The starting design is a nanobody that, as modelled, lies across the β-strands of a DUF3887 domain-containing protein from Gammaproteobacteria, touching them with all three CDR loops.

Target sequence: MKTRLMLLTAAIALSGCNNAMDSMPDPSPGQEKAAQVAYEDLRDGKYDEFLAQLEPKLQAEFQNNEKIMKRFSRSIPQGEYKSKTIMRKSFEENNGKPSEYKVSYEIAYPKNLVQYDVSFDQPNGSTKIRNFNIQVFGE

Starting nanobody: QVQLQESGGGLVQAGGSLRLSCAVSGIPVSDLTMYWYRQAPGKQRELVAIISLLGRKFYADSAKGRFTISRDNTKNTVYLQMDNLKPEDTAVYYCNAGEFFDSYWGQGTQVTVSS

Co-folded model of the target and the binder:
């Protein structure tokens, strides 16, 4: 039974039945550091340093929308979080579109939950952030 | 194509209970952070409850101790159990979902609590 399931899983792997999260690499050490530093710099109002972590297109979007960047900055809880956990990883390659490696973190504080989303060009690729979002929930 | 559909609203007397459902299609609910919001007439929409991807739950002060958010991955549905309802809980209730850089909203379900 177990040996048959392994053979069926190998055949079904051509159909994409496996859990993509289990097979998806974690961010490289450089990508992880870039995500962490961007979060901390934005929390601390270090906007030039935050922008330096971003791909040029995203950097320009924030430079053209400084109020949005400052809203993100003010929303991030001050102080120590209790945990940071990767909730989801996704790598998407589409014809006619650039690839995108997406990572979602859950950052737990005593009275808040932060969902922190970043993307890069690919797993083990650039350390420049391609897309960025923060949502803060709780009291 | 992601769609959220709320149900289970209605008229209930104060002290009563309702269970709201948010049926999700187009994506597994386990891949989403799920939210309940409400909007009373003449008021701004306010957050009621959150369930994260890892199952952590957060509640507004107005909901603590009376409301419970839960998720059923096999039915691809999120619930809001509302107990000990008060007239001030009267509102349209919306489910909302977050996925990386995208957000999705349901159409809302009316909850009316009579005194």

Numbering is sequential along each chain, and residues belong to the nanobody unless marked as the target's. CDR1 reaches target Arg88, Gln115 and Gln135, CDR2 covers target Met87, Glu106 and Phe137, and CDR3 lays Phe100 and Phe101 on the strands. All structures and binding effects here come from computation rather than experiment. Each mutant is built on and compared with the template, the best design so far.

The first mutant is Phe101Trp, in CDR3, where the phenyl ring rests among target Lys102, Asp117 to Ser119 and Asn131 to Asn133. Introducing it lowers the predicted affinity. The model cannot place this mutant reliably, so any reason is tentative, but the indole may be too bulky.

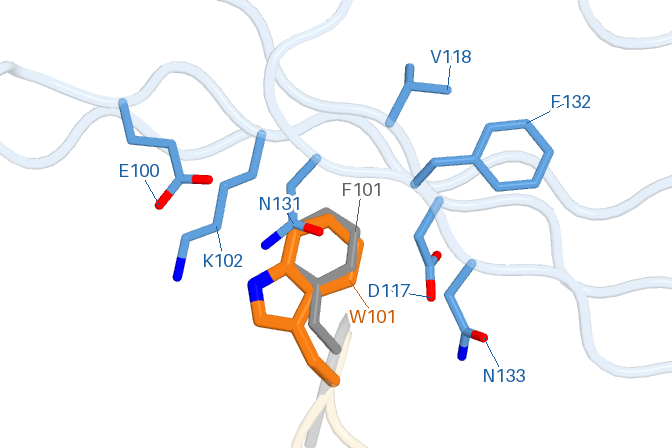
Phe101Trp beside target Lys102, Asp117 and Asn133, with the old side chain gray, the new one orange and target residues blue. Each close-up shows one of several predicted models, with close polar atoms joined by dashes; the text follows the consensus of the predictions, so the two can differ.

In CDR1, Asp31Leu replaces a residue that lies against target Arg88 and makes a backbone hydrogen bond with it. With this substitution, the modelled association seems to hold. Leucine keeps both contacts, neither of which requires a carboxylate.

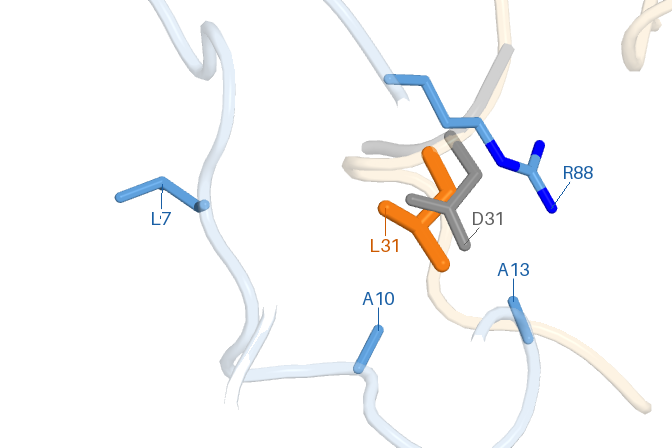
Asp31Leu with target Arg88, Leu7, Ala10 and Ala13.

Asp31Glu lengthens the same side chain beside target Arg88 while keeping its charge. This variant roughly keeps its predicted affinity. The backbone bond survives, the packing goes, and Arg56 now touches target Glu106. The template stays unchanged.

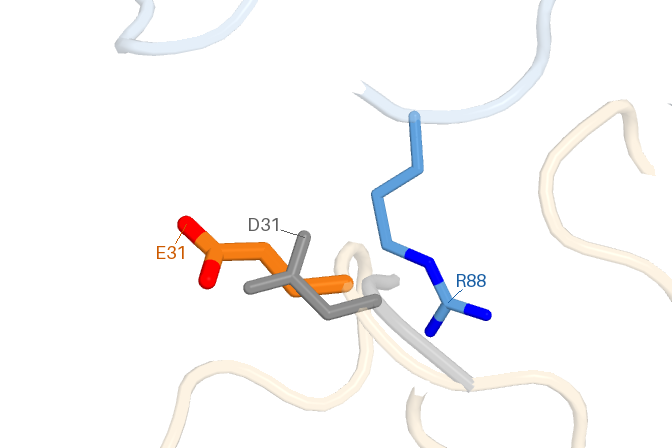
Asp31Glu with target Arg88.

The next mutant pairs Leu53Ile, at a CDR2 contact with target Met87, and Gly98Arg, at a CDR3 position with no lasting contact. Introducing both raises the predicted affinity, and this becomes the template. Ile53 stays on target Met87, while Arg98 hydrogen-bonds to target Gln135. The added bond is a plausible cause, but neither substitution is tested alone.

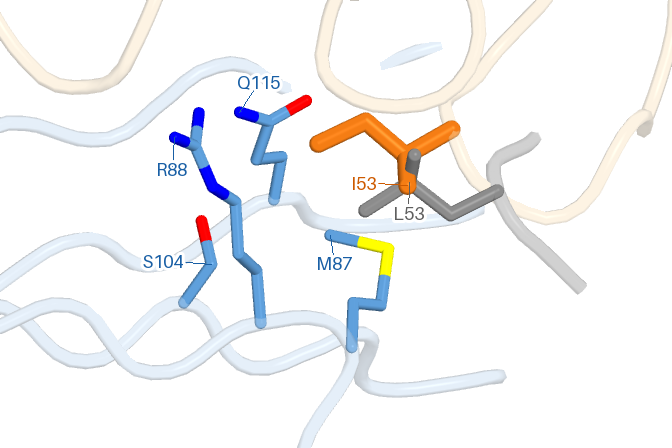
Leu53Ile with target Met87, Arg88, Ser104 and Gln115.

Thr33Asn alters a CDR1 residue that hydrogen-bonds to target Gln115 and touches target Phe137. With it, the modelled association seems to improve greatly, and it joins the template. Asn33 nestles against target Met87 and Gln115, Tyr35 moves its hydrogen bond from target Gln135 to Gln115, and Arg98 forms a salt bridge with target Asp117. The benefit probably comes from this wider rearrangement, even though Asp61 approaches the like-charged target Glu139.

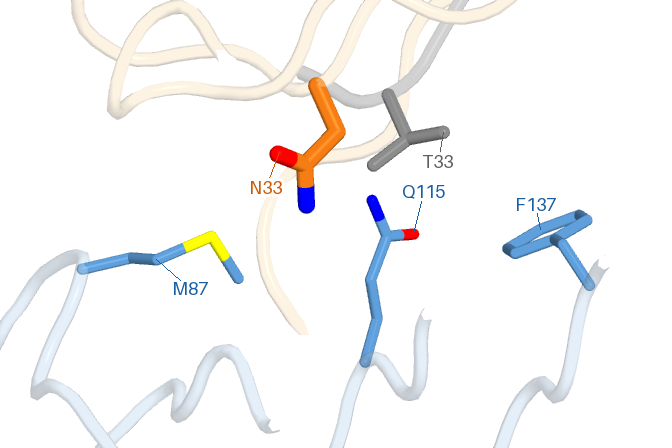
Thr33Asn with target Met87, Gln115 and Phe137.

Asp31Leu, beside target Arg88, is next combined with Ser52Thr, at a CDR2 hydroxyl bonded to target Glu106. The double variant loses much of its predicted affinity. Leu31 keeps its contacts, but the nanobody shifts and Thr52 meets target Phe137 instead. Asn33 swaps its packing for a hydrogen bond to target Gln115, and Tyr35 returns to target Gln135. The pair seems to undo the arrangement around Asn33, though the blame cannot be divided.

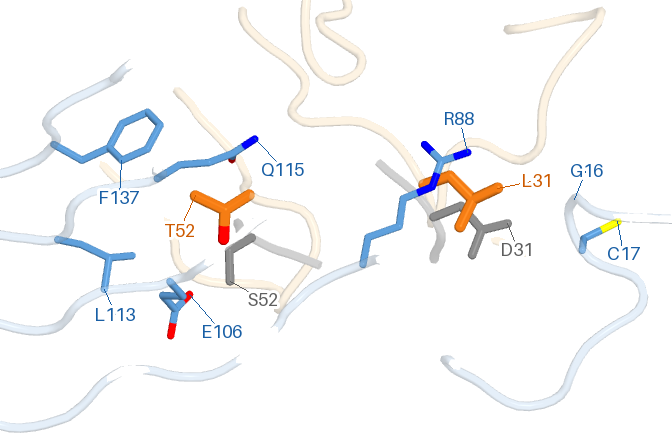
Asp31Leu and Ser52Thr with target Arg88, Glu106, Gln115 and Phe137.

Asp31Leu then goes into this template alone, again next to target Arg88. Introducing it sharply lowers the predicted affinity. Asn33 hydrogen-bonds to target Gln115 rather than packing against it, and Lys64 pairs with target Glu139. Position 31 keeps its contacts, which leaves the drop unexplained. The preceding loss therefore cannot be pinned on Ser52Thr.

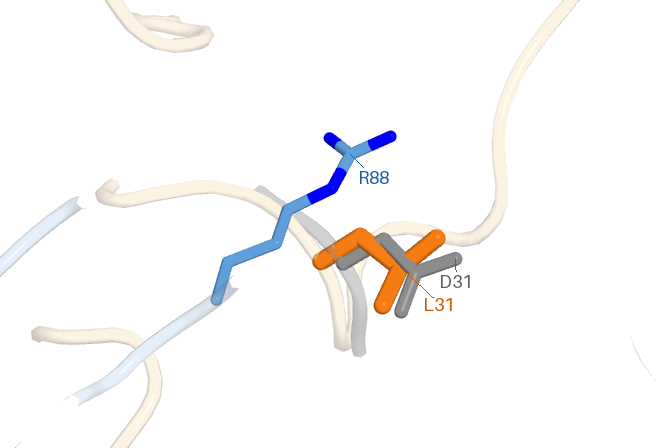
Asp31Leu with target Arg88.

Tyr35Phe removes the hydroxyl that bonds to target Gln115 from a CDR1 ring lying on target Phe137. With this substitution, the modelled association seems to deteriorate badly. The ring touches target Gln135 and Phe137, while Asn33 loses its packing and takes over the hydrogen bond. The hydroxyl probably helps organize this polar patch.

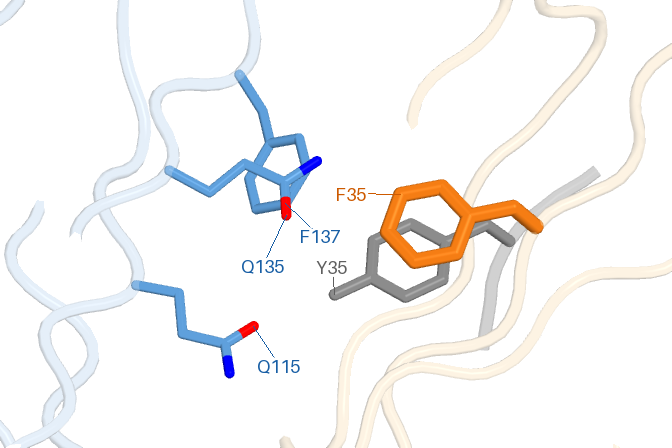
Tyr35Phe with target Gln115, Gln135 and Phe137.

Ile53Arg changes a side chain now resting on target Met87 and Arg88. This variant suffers a large loss of predicted affinity. Arg53 sits near target Arg88, the nanobody shifts, and both the Asn33 packing and the Tyr35 hydrogen bond disappear. Charge repulsion in place of a nonpolar contact is the likely cause.

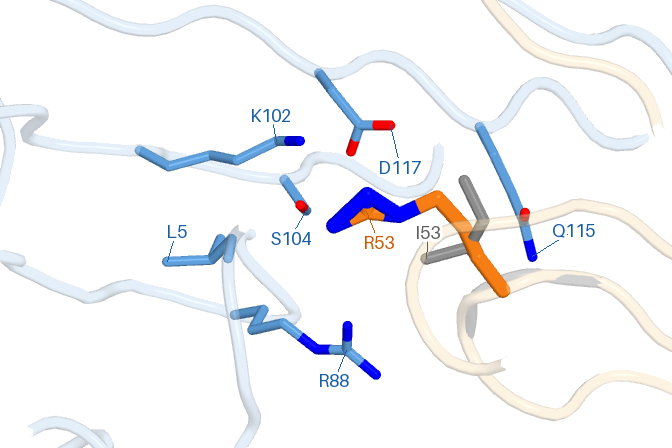
Ile53Arg with target Arg88, Lys102 and Gln115, the old binder being laid onto the new pose.

Another mutant combines Asp31Glu, beside target Arg88, with Phe100Tyr, whose CDR3 ring covers target Arg88 to Ser90 and Lys102 to Ser104. Introducing the pair greatly lowers the predicted affinity. Tyr100 adds hydrogen bonds to target Ser90 and the backbone of target Lys89, but Glu31, Asn33 and Arg98 all lose packing. The new bonds apparently do not compensate, and either substitution could be responsible.

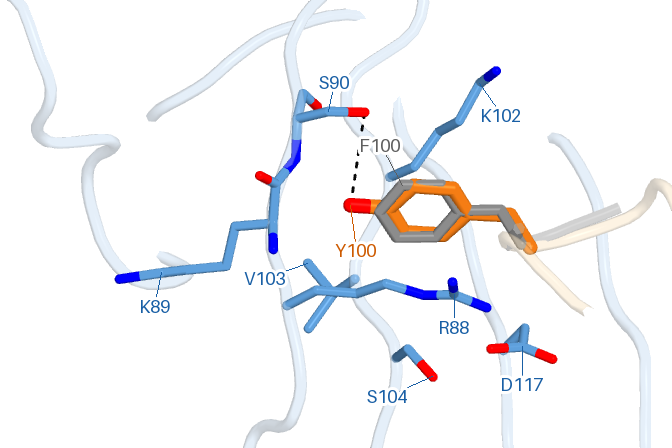
Phe100Tyr with target Arg88, Lys89, Ser90 and Lys102.

Arg56Thr and Phe101Ala come together. Arg56, in CDR2, forms a salt bridge with target Glu106 and touches target Leu113, while Phe101 occupies its site between target Lys102 and Asn133. With both substitutions, the modelled association seems to deteriorate severely. Thr56 hydrogen-bonds to target Glu106, Ala101 makes no lasting contact, and Asp31 and Asn33 lose packing. Phe100 spreads onto target Asp117 and Val118, probably a poor replacement for the missing ring.

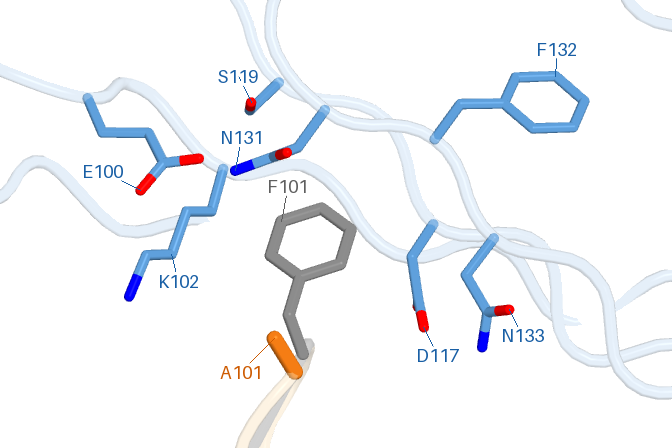
Phe101Ala with target Lys102, Asp117, Ser119 and Asn133.

Arg98Asn shortens a side chain that pairs with target Asp117 and both hydrogen-bonds to and lies along target Gln135. The variant's predicted affinity falls steeply. Asn98 retains only the hydrogen bond, suggesting that arginine's length, charge or both matter.

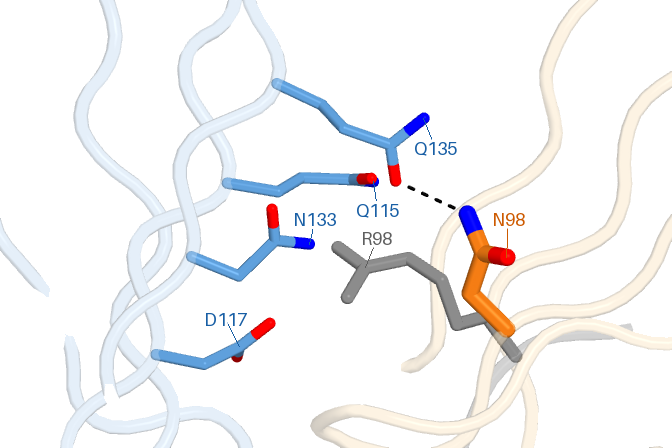
Arg98Asn with target Asp117, Gln115 and Gln135.

Arg56Thr is now made alone, at the contact with target Glu106 and Leu113. Introducing it raises the predicted affinity, and it enters the template. Thr56 packs against target Glu106 and hydrogen-bonds to it, perhaps at less cost than ordering a flexible arginine. Arg98 loses its salt bridge to target Asp117, so that pairing appears dispensable. The result also implicates Phe101Ala in the earlier double mutant's loss.

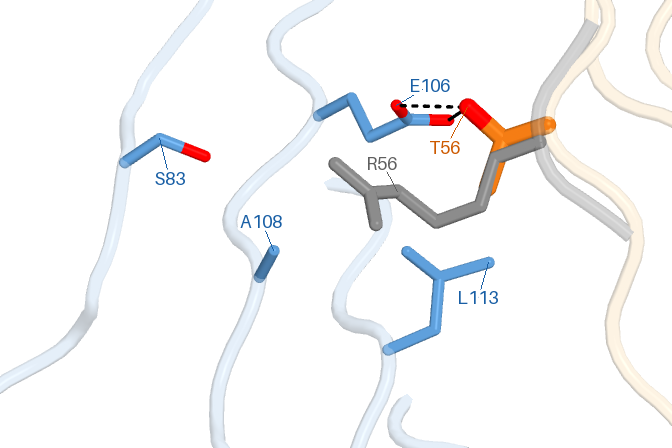
Arg56Thr with target Glu106, Ala108 and Leu113.

Phe101Tyr adds a hydroxyl to the ring seated among target Lys102, Asp117 to Ser119 and Asn131 to Asn133. With it, the modelled association seems to deteriorate. Tyr101 loses touch with target Val118, Ser119 and Phe132, and Asn33 comes off target Gln115, although Arg98 gains bonds to target Gln115 and Asp117. The site seems to fit an unadorned phenyl ring best.

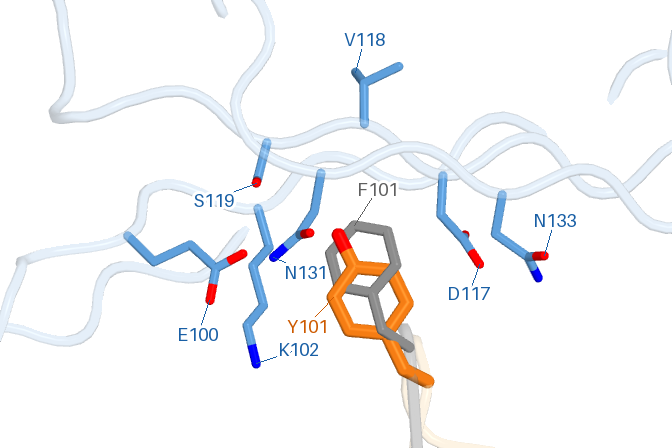
Phe101Tyr with target Lys102, Asp117, Val118 and Ser119.

Asp31Leu, at the contact with target Arg88, is tried on the Thr56 template. The variant's predicted affinity stays about the same, and the template is retained. Leu31 again preserves the backbone bond and packing, so these contacts do not reveal why its effect varies between templates.

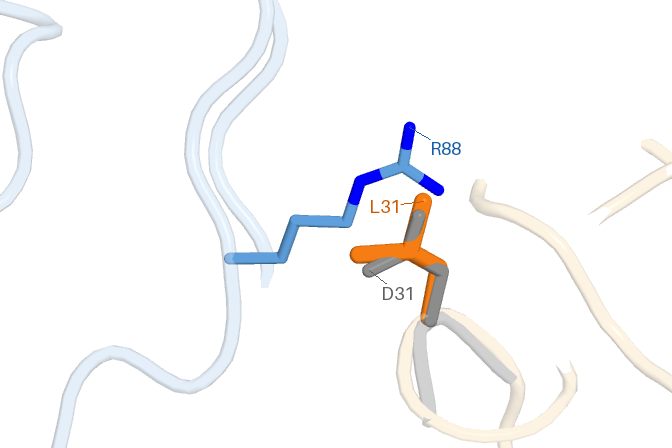
Asp31Leu with target Arg88.

The best design carries Thr33Asn, Leu53Ile, Arg56Thr and Gly98Arg. It has a confidently modelled interface and is predicted to bind far better than the starting nanobody.

Final nanobody: QVQLQESGGGLVQAGGSLRLSCAVSGIPVSDLNMYWYRQAPGKQRELVAIISILGTKFYADSAKGRFTISRDNTKNTVYLQMDNLKPEDTAVYYCNAREFFDSYWGQGTQVTVSS

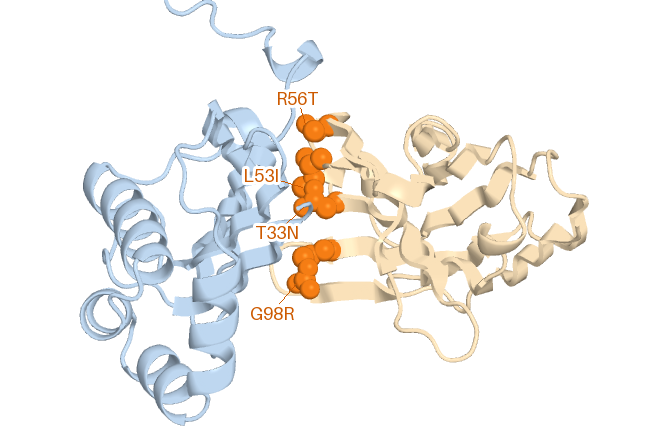
The final complex, with the target pale blue, the nanobody pale orange and side chains that differ from the start as orange spheres.

The predictions favor phenylalanines at 100 and 101 on the target's strands, with the clearest evidence at 101, where tryptophan, tyrosine and alanine all fare worse. Around target Gln115 and Gln135, they favor the compact amide of Asn33, the hydroxyl of Tyr35 and the long side chain of Arg98. Target Met87 suits nonpolar residues at 53 and 54, and target Glu106 suits the small hydroxyls of Ser52 and Thr56. Target Arg88 pairs with Glu99 and bonds to Asp31, where no replacement offers a gain. The changes to avoid are a positive charge at 53, a shorter residue at 98 and anything that unseats Asn33, even if it adds hydrogen bonds elsewhere.